# Mutating a minibinder against a Reinekea adenosylcobalamin biosynthesis protein

An isoleucine projects from a helix of the target, the bifunctional adenosylcobalamin biosynthesis protein of Reinekea, and meets helices 3 and 4 of a 75-residue minibinder. The surrounding site mixes hydrophobic side chains, threonines and charged loops. Every structure and binding outcome described here comes from computation, not experiment.

Target sequence: MSWTVMAIITLVLGGIKSGKSKTGMNCIEQITDQPCIIATARRTDGEMGQRIDQHIAERGEHWQCIEAPLALADALTASQGPVLVDCLGTWVTNLLIEQPDQLQAEIDKLLSALIQRTDDTVLISNESGLGVIGIDKITRQFVDQLGLLNQAIASHAQRVCFCVAGIENWLKDTD

Starting binder sequence: MSLEEITRSNLKAFGFDYSEEQIEKLVEEAEKEFKNVKTREDIFEAALKLMRKFGDEDLYEPALHVFLQAYEQKQ

The predicted pose of the binder on its target:
């Protein structure tokens, strides 16, 4: 009996230098020959924008890039085919910097867009709750909001990976 | 909080294992770049410059937090 093909949500978590970016890229490359990245790093004009594109291009000429530093949910809704979101931590930070009053609304939109997508989505995010001691209000807001976002995505995801020291720990895997 | 305290707190929050010498250099450079942060939009350029000076791409997001926190405290 064949199972109906369903869009797969993959969440890749880790700290700095955990290998999470490599895991995320490998995941999307297993799905498609034409990987597309939705980059959340806020570009500045000129040299800085070219620098970010160079980092993506240096991984392979076949990668496409969409920039969505703030409007991530809209980018997900508009995108066709499998996508890699790199990364949720930076996206939340961008909103805290530029549109803090819109943070919750954009999170709600992202979750709705993600659940409704009919193509696979791989998301890279920070695991920020282990040992974080934030004495600043903004740091606590970031940790709390990203943590809740990670939990919400993980509850809908078929696959969840925790990367530590370049090792993939698949906490949830349904394929 | 001083910029040093903010920097050290965010390096810890993001799991950086920098030596004391690296942290001291980072704080010095962060202080130089923060002088150029007049608006919220300036935070992005300051963080990018700090990341480039240190040659560590993982520093970008913590640097955003350092400058955002310092900026908000100044308001």
């Amino acid at each position: 009996m064949s199972w109906t093909v369903m869009a797969i949500i993959t969440l890749v978590l880790g700290g700095i230098k955990s290998g999470k970016s490599k895991t995320g890229m490998n995941c999307i490359e297993q799905i498609t020959d034409q990987p597309c990245i939705i980059a959340t790093a806020r570009r500045t004009d000129g040299e800085m924008g070219q620098r970010i594109d160079q980092h993506i291009a240096e991984r392979g000429e076949h990668w496409q890039c969409i920039e969505a530093p703030l409007a991530l949910a809209d980018a997900l809704t508009a995108s066709q085919g499998p996508v890699l979101v790199d990364c949720l931590g930076t996206w939340v930070t961008n909103l805290l910097i530029e549109q803090p009053d819109q943070l919750q609304a954009e999170i709600d939109k992202l979750l709705s867009a993600l659940i409704q997508r009919t193509d696979d989505t791989v998301l890279i995010s920070n695991e920020s709750g282990l040992g974080v001691i934030g004495i600043d209000k903004i740091t606590r807001q970031f940790v709390d909001q990203l943590g809740l976002l990670n939990q919400a995505i993980a509850s809908h995801a078929q696959r969840v990976c925790f990367c530590v020291a370049g090792i993939e720990n698949w906490l949830k895997d349904t394929d | 909080m001083s910029l040093e305290e903010i920097t050290r707190s965010n390096l810890k929050a993001f799991g950086f294992d920098y030596s004391e010498e690296q942290i001291e250099k980072l704080v010095e450079e962060a202080e130089k770049e923060f002088k150029n942060v007049k608006t919220r939009e300036d935070i992005f350029e300051a963080a990018l410059k700090l990341m480039r000076k240190f040659g560590d791409e993982d520093l970008y997001e913590p640097a955003l937090h350092v400058f955002l926190q310092a900026y908000e405290q100044k308001q």

Each mutant is built on and compared with the current lead, initially the starting binder. All mutations are in the binder.

## 1. Y60->S + E61->D

In helix 4, Y60 grazes target A41 and R42, while E61 contacts target G89 and hydrogen-bonds to T93 and the T90 backbone. Predicted binding after these mutations is much weaker. S60 has no stable contact, and D61 engages only target T90. Either the lost ring or the shorter acid could be responsible.

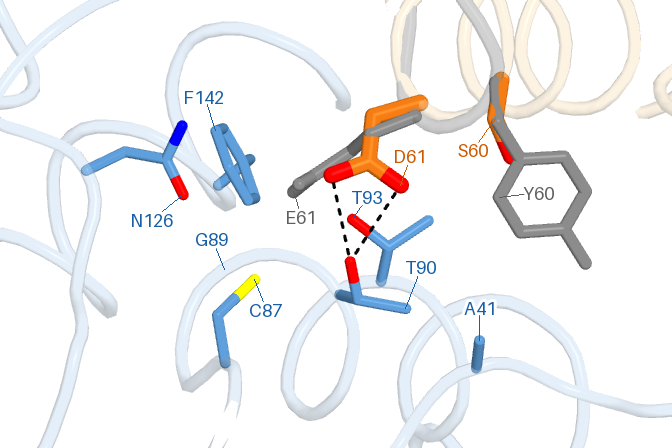
Y60->S + E61->D near target A41, T90 and T93, with old side chains gray, new ones orange and target residues blue. Here and below, any dashes link polar atoms that lie close in one sampled model; only those that persist from model to model count as bonds in the text.

## 2. D58->Q + Y60->W + L68->Y

Along helix 4, D58 touches target I16 and forms a salt bridge with K17, Y60 brushes target A41 and R42, and L68 rests against target L96, I97 and I138. With these mutations, predicted affinity falls sharply. The complex cannot be modelled reliably, so lost charge and added bulk are only possible causes.

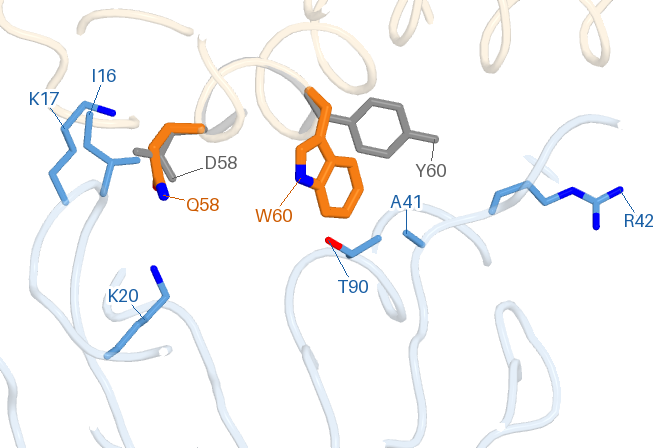
D58->Q + Y60->W overlaid on the earlier pose, near target I16, K17, A41 and R42.

## 3. V27->I + Q69->Y

V27 in helix 2 has no stable target contact, while Q69 in helix 4 touches target D136 and I138 and hydrogen-bonds to T139. The pair is predicted to disfavor binding. Y69 lies along target D136, K137 and I138, but the T139 bond disappears and binder E72 leaves target I138. The tyrosine may fit this surface poorly.

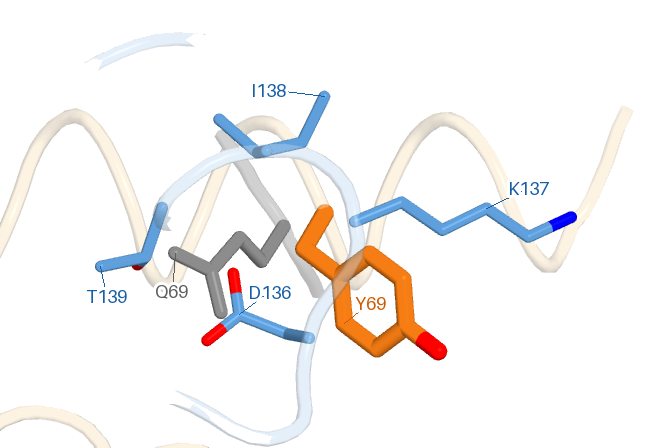
Q69->Y beside target D136, K137, I138 and T139.

## 4. L68->Y + Q69->F

L68 contacts target L96, I97 and I138, and Q69 contacts target D136, I138 and T139. Computed binding after the mutations is about the same, and the lead is unchanged. Y68 loses target L96, and F69 keeps only target D136. New hydrogen bonds from binder S9 and N10 to the target's I135 backbone and T139 may compensate.

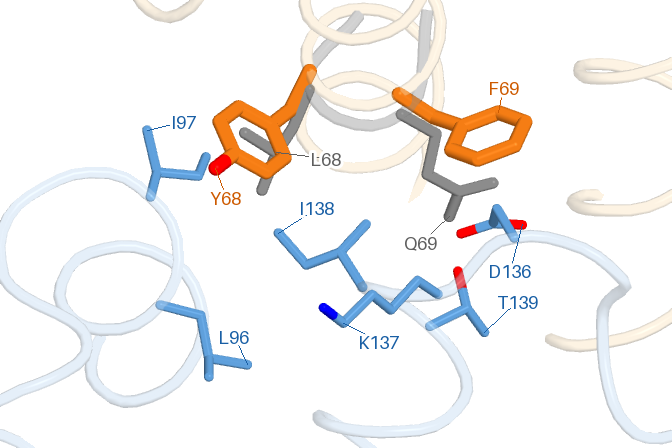
L68->Y + Q69->F near target L96, I97, D136 and I138.

## 5. A13->F + D58->E

A13 in helix 1 just reaches target V132, and D58 sits against target I16, paired with K17. With these mutations, predicted affinity rises, and the mutant becomes the current lead. F13 lies against target T139, F142 and V143. E58 retains target I16 and trades the salt bridge for a hydrogen bond to the K17 backbone. Hydrophobic burial by the new ring plausibly helps, although neither mutation is tested alone.

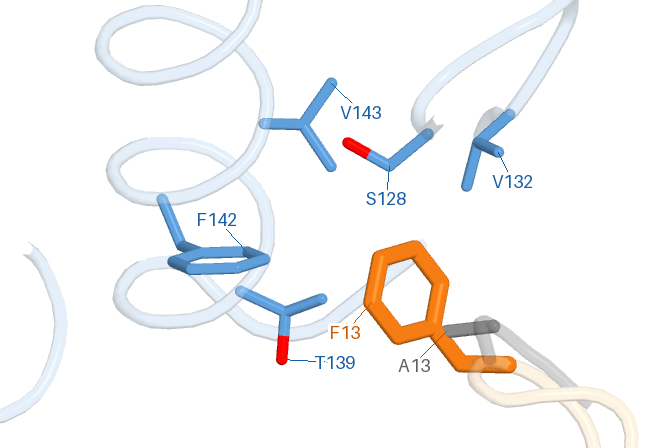
A13->F among target V132, T139, F142 and V143.

## 6. I43->K + H65->G

I43 in helix 3 touches target I97, and H65 in helix 4 contacts target F142 and hydrogen-bonds to T93. These interface mutations strongly disfavor predicted binding, and no dependable pose emerges. Lysine brings charge to a hydrophobic contact, while glycine removes a side chain and may loosen the helix. Either could explain the loss.

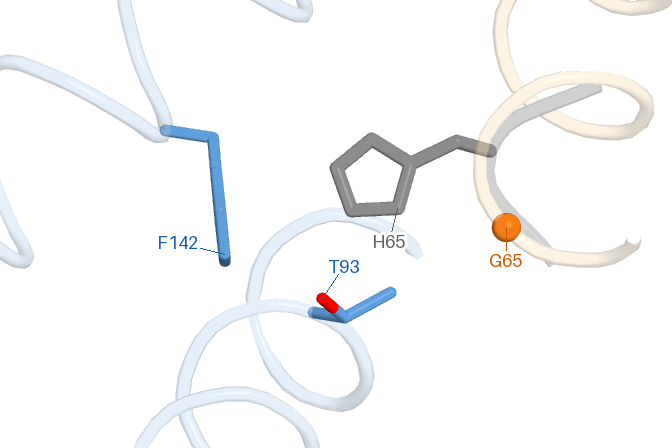
H65->G overlaid on the earlier pose, beside target T93 and F142.

## 7. F14->V + F44->M + E72->L

F14 in helix 1 contacts target F142, F44 in helix 3 spans target R42, N94, I97 and E98, and E72 in helix 4 touches target I138. Modelled binding after these changes is much weaker. L72 keeps its contact, but M44 loses target I97, and neither V14 nor binder F13 holds target F142. Reduced hydrophobic coverage is a likely cause.

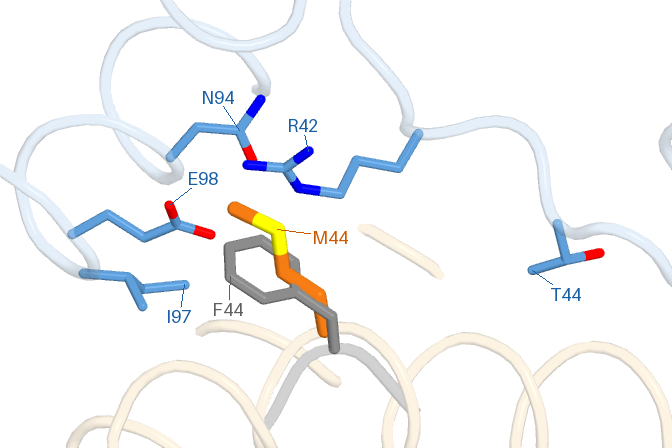
F44->M near target R42, N94, I97 and E98.

## 8. E57->D + E58->M

Early in helix 4, E57 grazes target H55, while E58 touches target I16 and bonds to the K17 backbone. With this pair, expected affinity falls. D57 has no lasting contact, M58 rests on target I16 and K17 without the hydrogen bond, and binder F14 leaves target F142. An acid may suit the lysine-bearing loop better than methionine does.

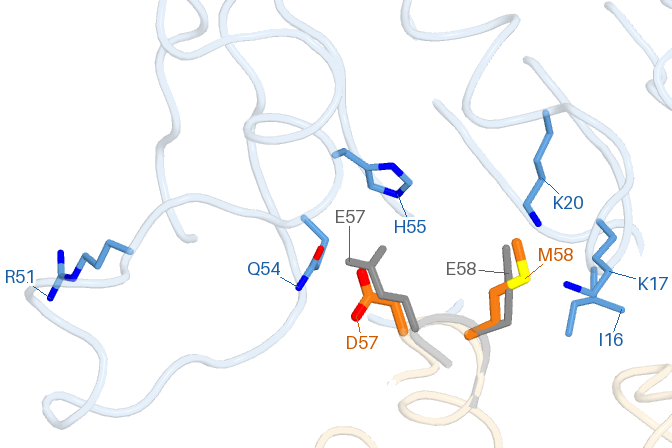
E57->D + E58->M near target I16, K17 and H55.

## 9. F44->L + E58->L

F44 covers target R42, N94, I97 and E98, and E58 meets target I16 and K17. Leucine at both positions strongly disfavors computed binding. The binder's placement is too uncertain to assign contacts, but losing the ring, the acid or both may be the cause.

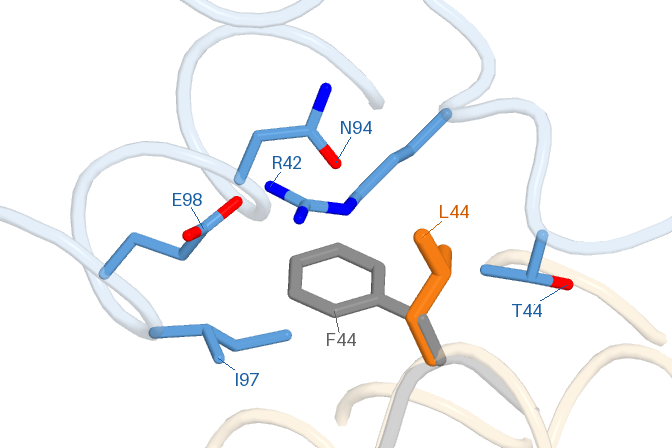
F44->L overlaid on the earlier pose, near target R42, N94, I97 and E98.

## 10. R40->I + Q69->Y

R40 in helix 3 hydrogen-bonds to the target backbone at L96 and I97, while Q69 touches target D136 and I138 and bonds to T139. Predicted binding after these mutations is far weaker. I40 touches target I97 and Y69 touches target D136 and I138, but those hydrogen bonds vanish, and binder E72 again leaves target I138. Isoleucine's lack of a side-chain donor may compound a poor tyrosine fit.

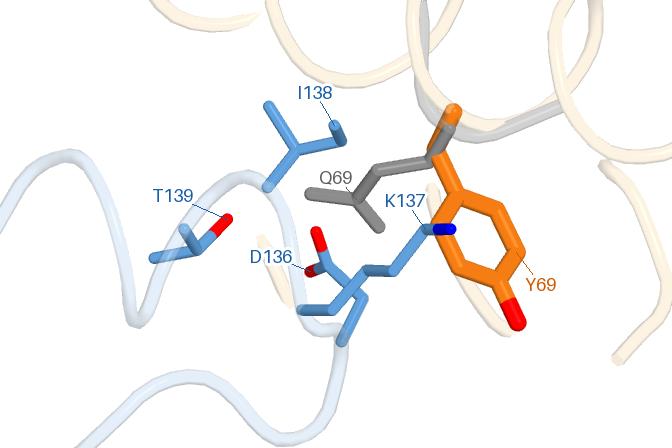
Q69->Y alongside target D136, I138 and T139.

## 11. F44->R + E57->D

F44 lies across target R42, N94, I97 and E98, and E57 lightly touches target H55. With these changes, modelled affinity drops steeply. R44 only skims target E98, and D57 has no stable partner. The likely cost is the ring's packing, which nothing here replaces.

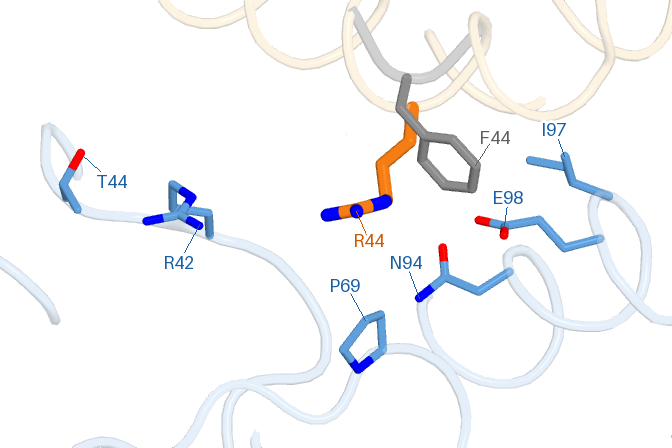
F44->R near target R42, N94, I97 and E98.

## 12. N10->Q + L48->D + Q69->I

N10 in helix 1 just reaches target T139, and L48 in helix 3 contacts target D45. Q69 touches target D136 and I138 and bonds to T139. Together the mutations favor predicted binding and are carried forward. Q10 now supplies the hydrogen bond to target T139, I69 keeps target D136 and I138, and D48 skims the target around T44 and E47. Dividing the polar and packing roles between Q10 and I69 may help, but no contribution is isolated.

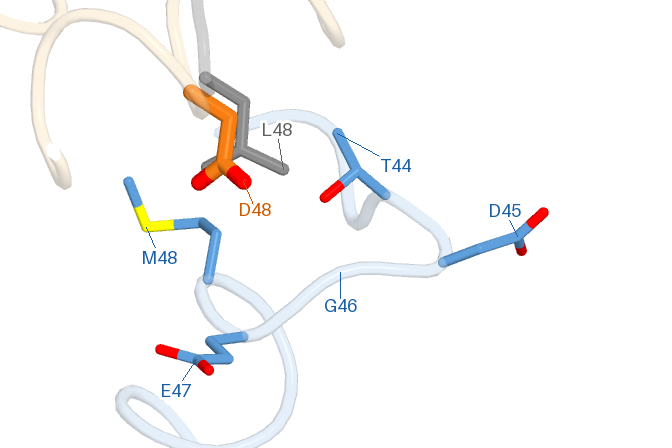
L48->D beside target T44, D45, G46, E47 and M48.

## 13. E45->D + L68->E

E45 in helix 3 brushes target T44 and D45, and L68 contacts target L96, I97 and I138. Predicted binding afterward is about the same, so the lead stands. Binder D45 hydrogen-bonds to target T44, and E68 retains target I97 and I138, perhaps through its methylene groups. The new bond may offset the lost contact with target L96.

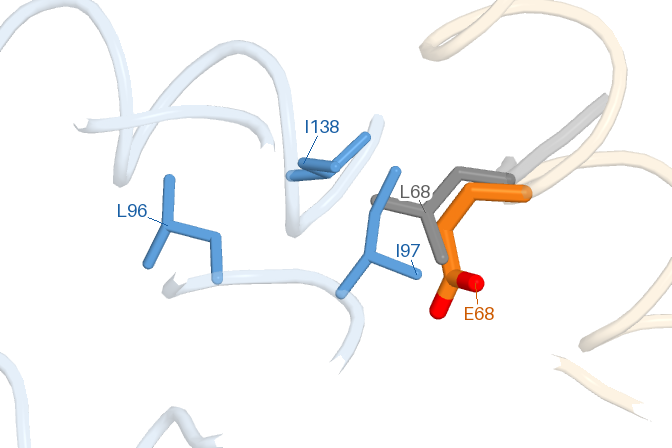
L68->E near target L96, I97 and I138.

## 14. F44->K + Y60->W + E61->T

F44 covers target R42, N94, I97 and E98, Y60 touches target M48, and E61 bonds to target T90 and T93. With these mutations, computed affinity stays roughly level, and the lead is retained. K44 forms a salt bridge with target E98, W60 bonds to the target A41 backbone, and T61 bonds to target T90. These polar contacts may make up for the missing phenylalanine.

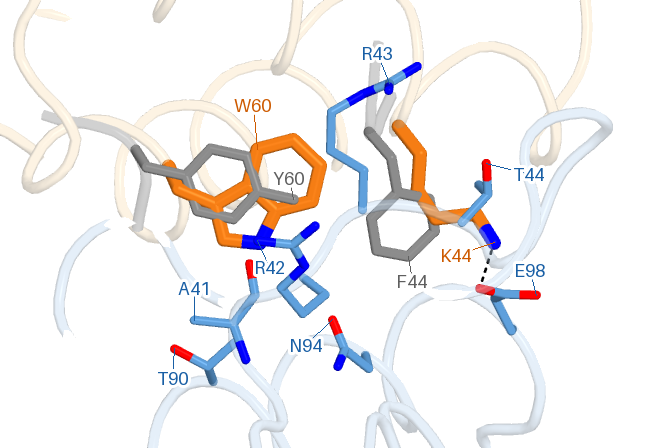
F44->K + Y60->W near target A41, R42 and E98.

## 15. E41->Q + E45->D + L59->T

In helix 3, E41 sits near the like-charged target E98, and E45 grazes target T44 and D45. L59 in helix 4 has no stable contact. The mutations have a roughly neutral influence on predicted binding and are not kept. Q41 and binder D45 touch the target only lightly, and T59 has no lasting contact, suggesting that the charge repulsion costs little.

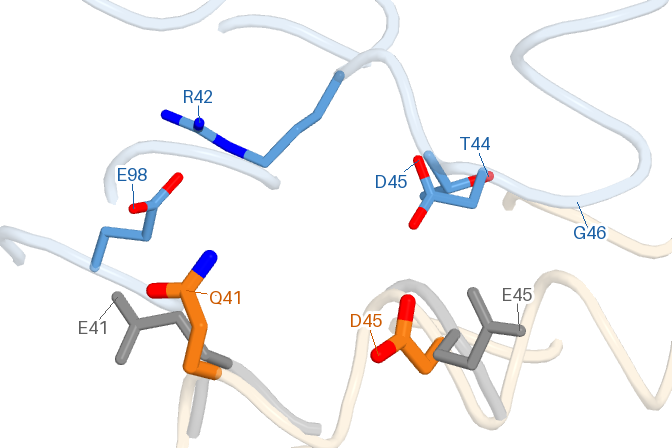
E41->Q + E45->D near target R42, T44 and E98.

## 16. F34->A + E61->D

F34 in helix 2 has no stable target contact, and E61 hydrogen-bonds to target T90 and T93. Predicted binding after these mutations is stronger, making this mutant the current lead. D61 rests against and bonds to target T90, A34 stays off the interface, and binder R52 and D56 lose salt bridges to target E47 and K17. The contacts do not explain the gain. E61->D also appears in mutant 1, which points toward Y60->S as the problem there, although the backgrounds differ.

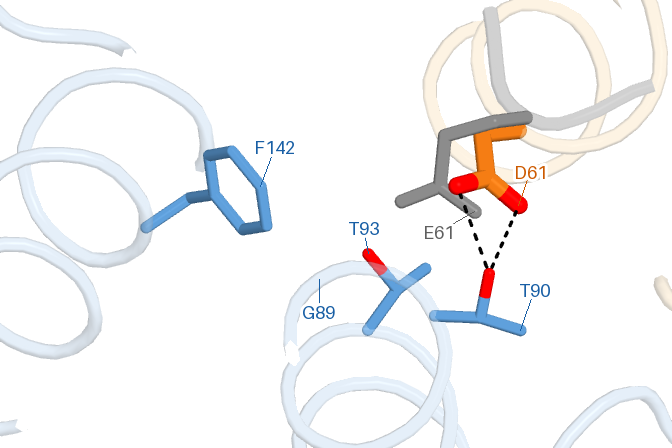
E61->D near target G89, T90, T93 and F142.

## The final design and what the predictions favor

Mutant 16 is the best design, with far stronger predicted binding than the start and a confidently modelled interface. It carries N10->Q + A13->F + F34->A + L48->D + D58->E + E61->D + Q69->I.

Final binder sequence: MSLEEITRSQLKFFGFDYSEEQIEKLVEEAEKEAKNVKTREDIFEAADKLMRKFGDEELYDPALHVFLIAYEQKQ

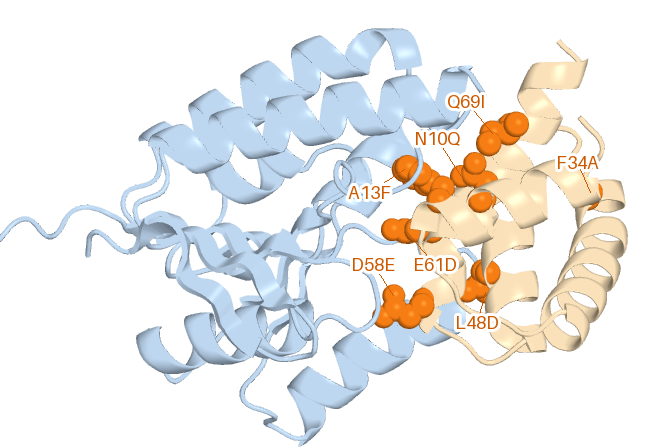
The final complex, with the target pale blue, the binder pale orange and side chains that differ from the start as orange spheres.

The predictions favor hydrophobic coverage of two areas. Binder I43, F44, L64 and L68 surround target I97, while binder F13 and H65 cover target F142, with binder I69 and E72 against nearby target I138. They also favor well-placed hydrogen-bonding groups: binder R40 for the target backbone at L96 and I97, and binder Q10, D61 and H65 for target T139, T90 and T93, respectively. An acid appears to suit binder position 58, and an aromatic ring position 60.

Because the mutations come in groups, the cautions are inferences. The predictions argue against tyrosine at binder position 69, uncharged residues at 58, and combinations that strip away F14, R40, I43 or H65. Position 68 can accommodate other side chains, but replacing F44 preserves predicted binding only in the mutant where lysine pairs with target E98 alongside other new contacts.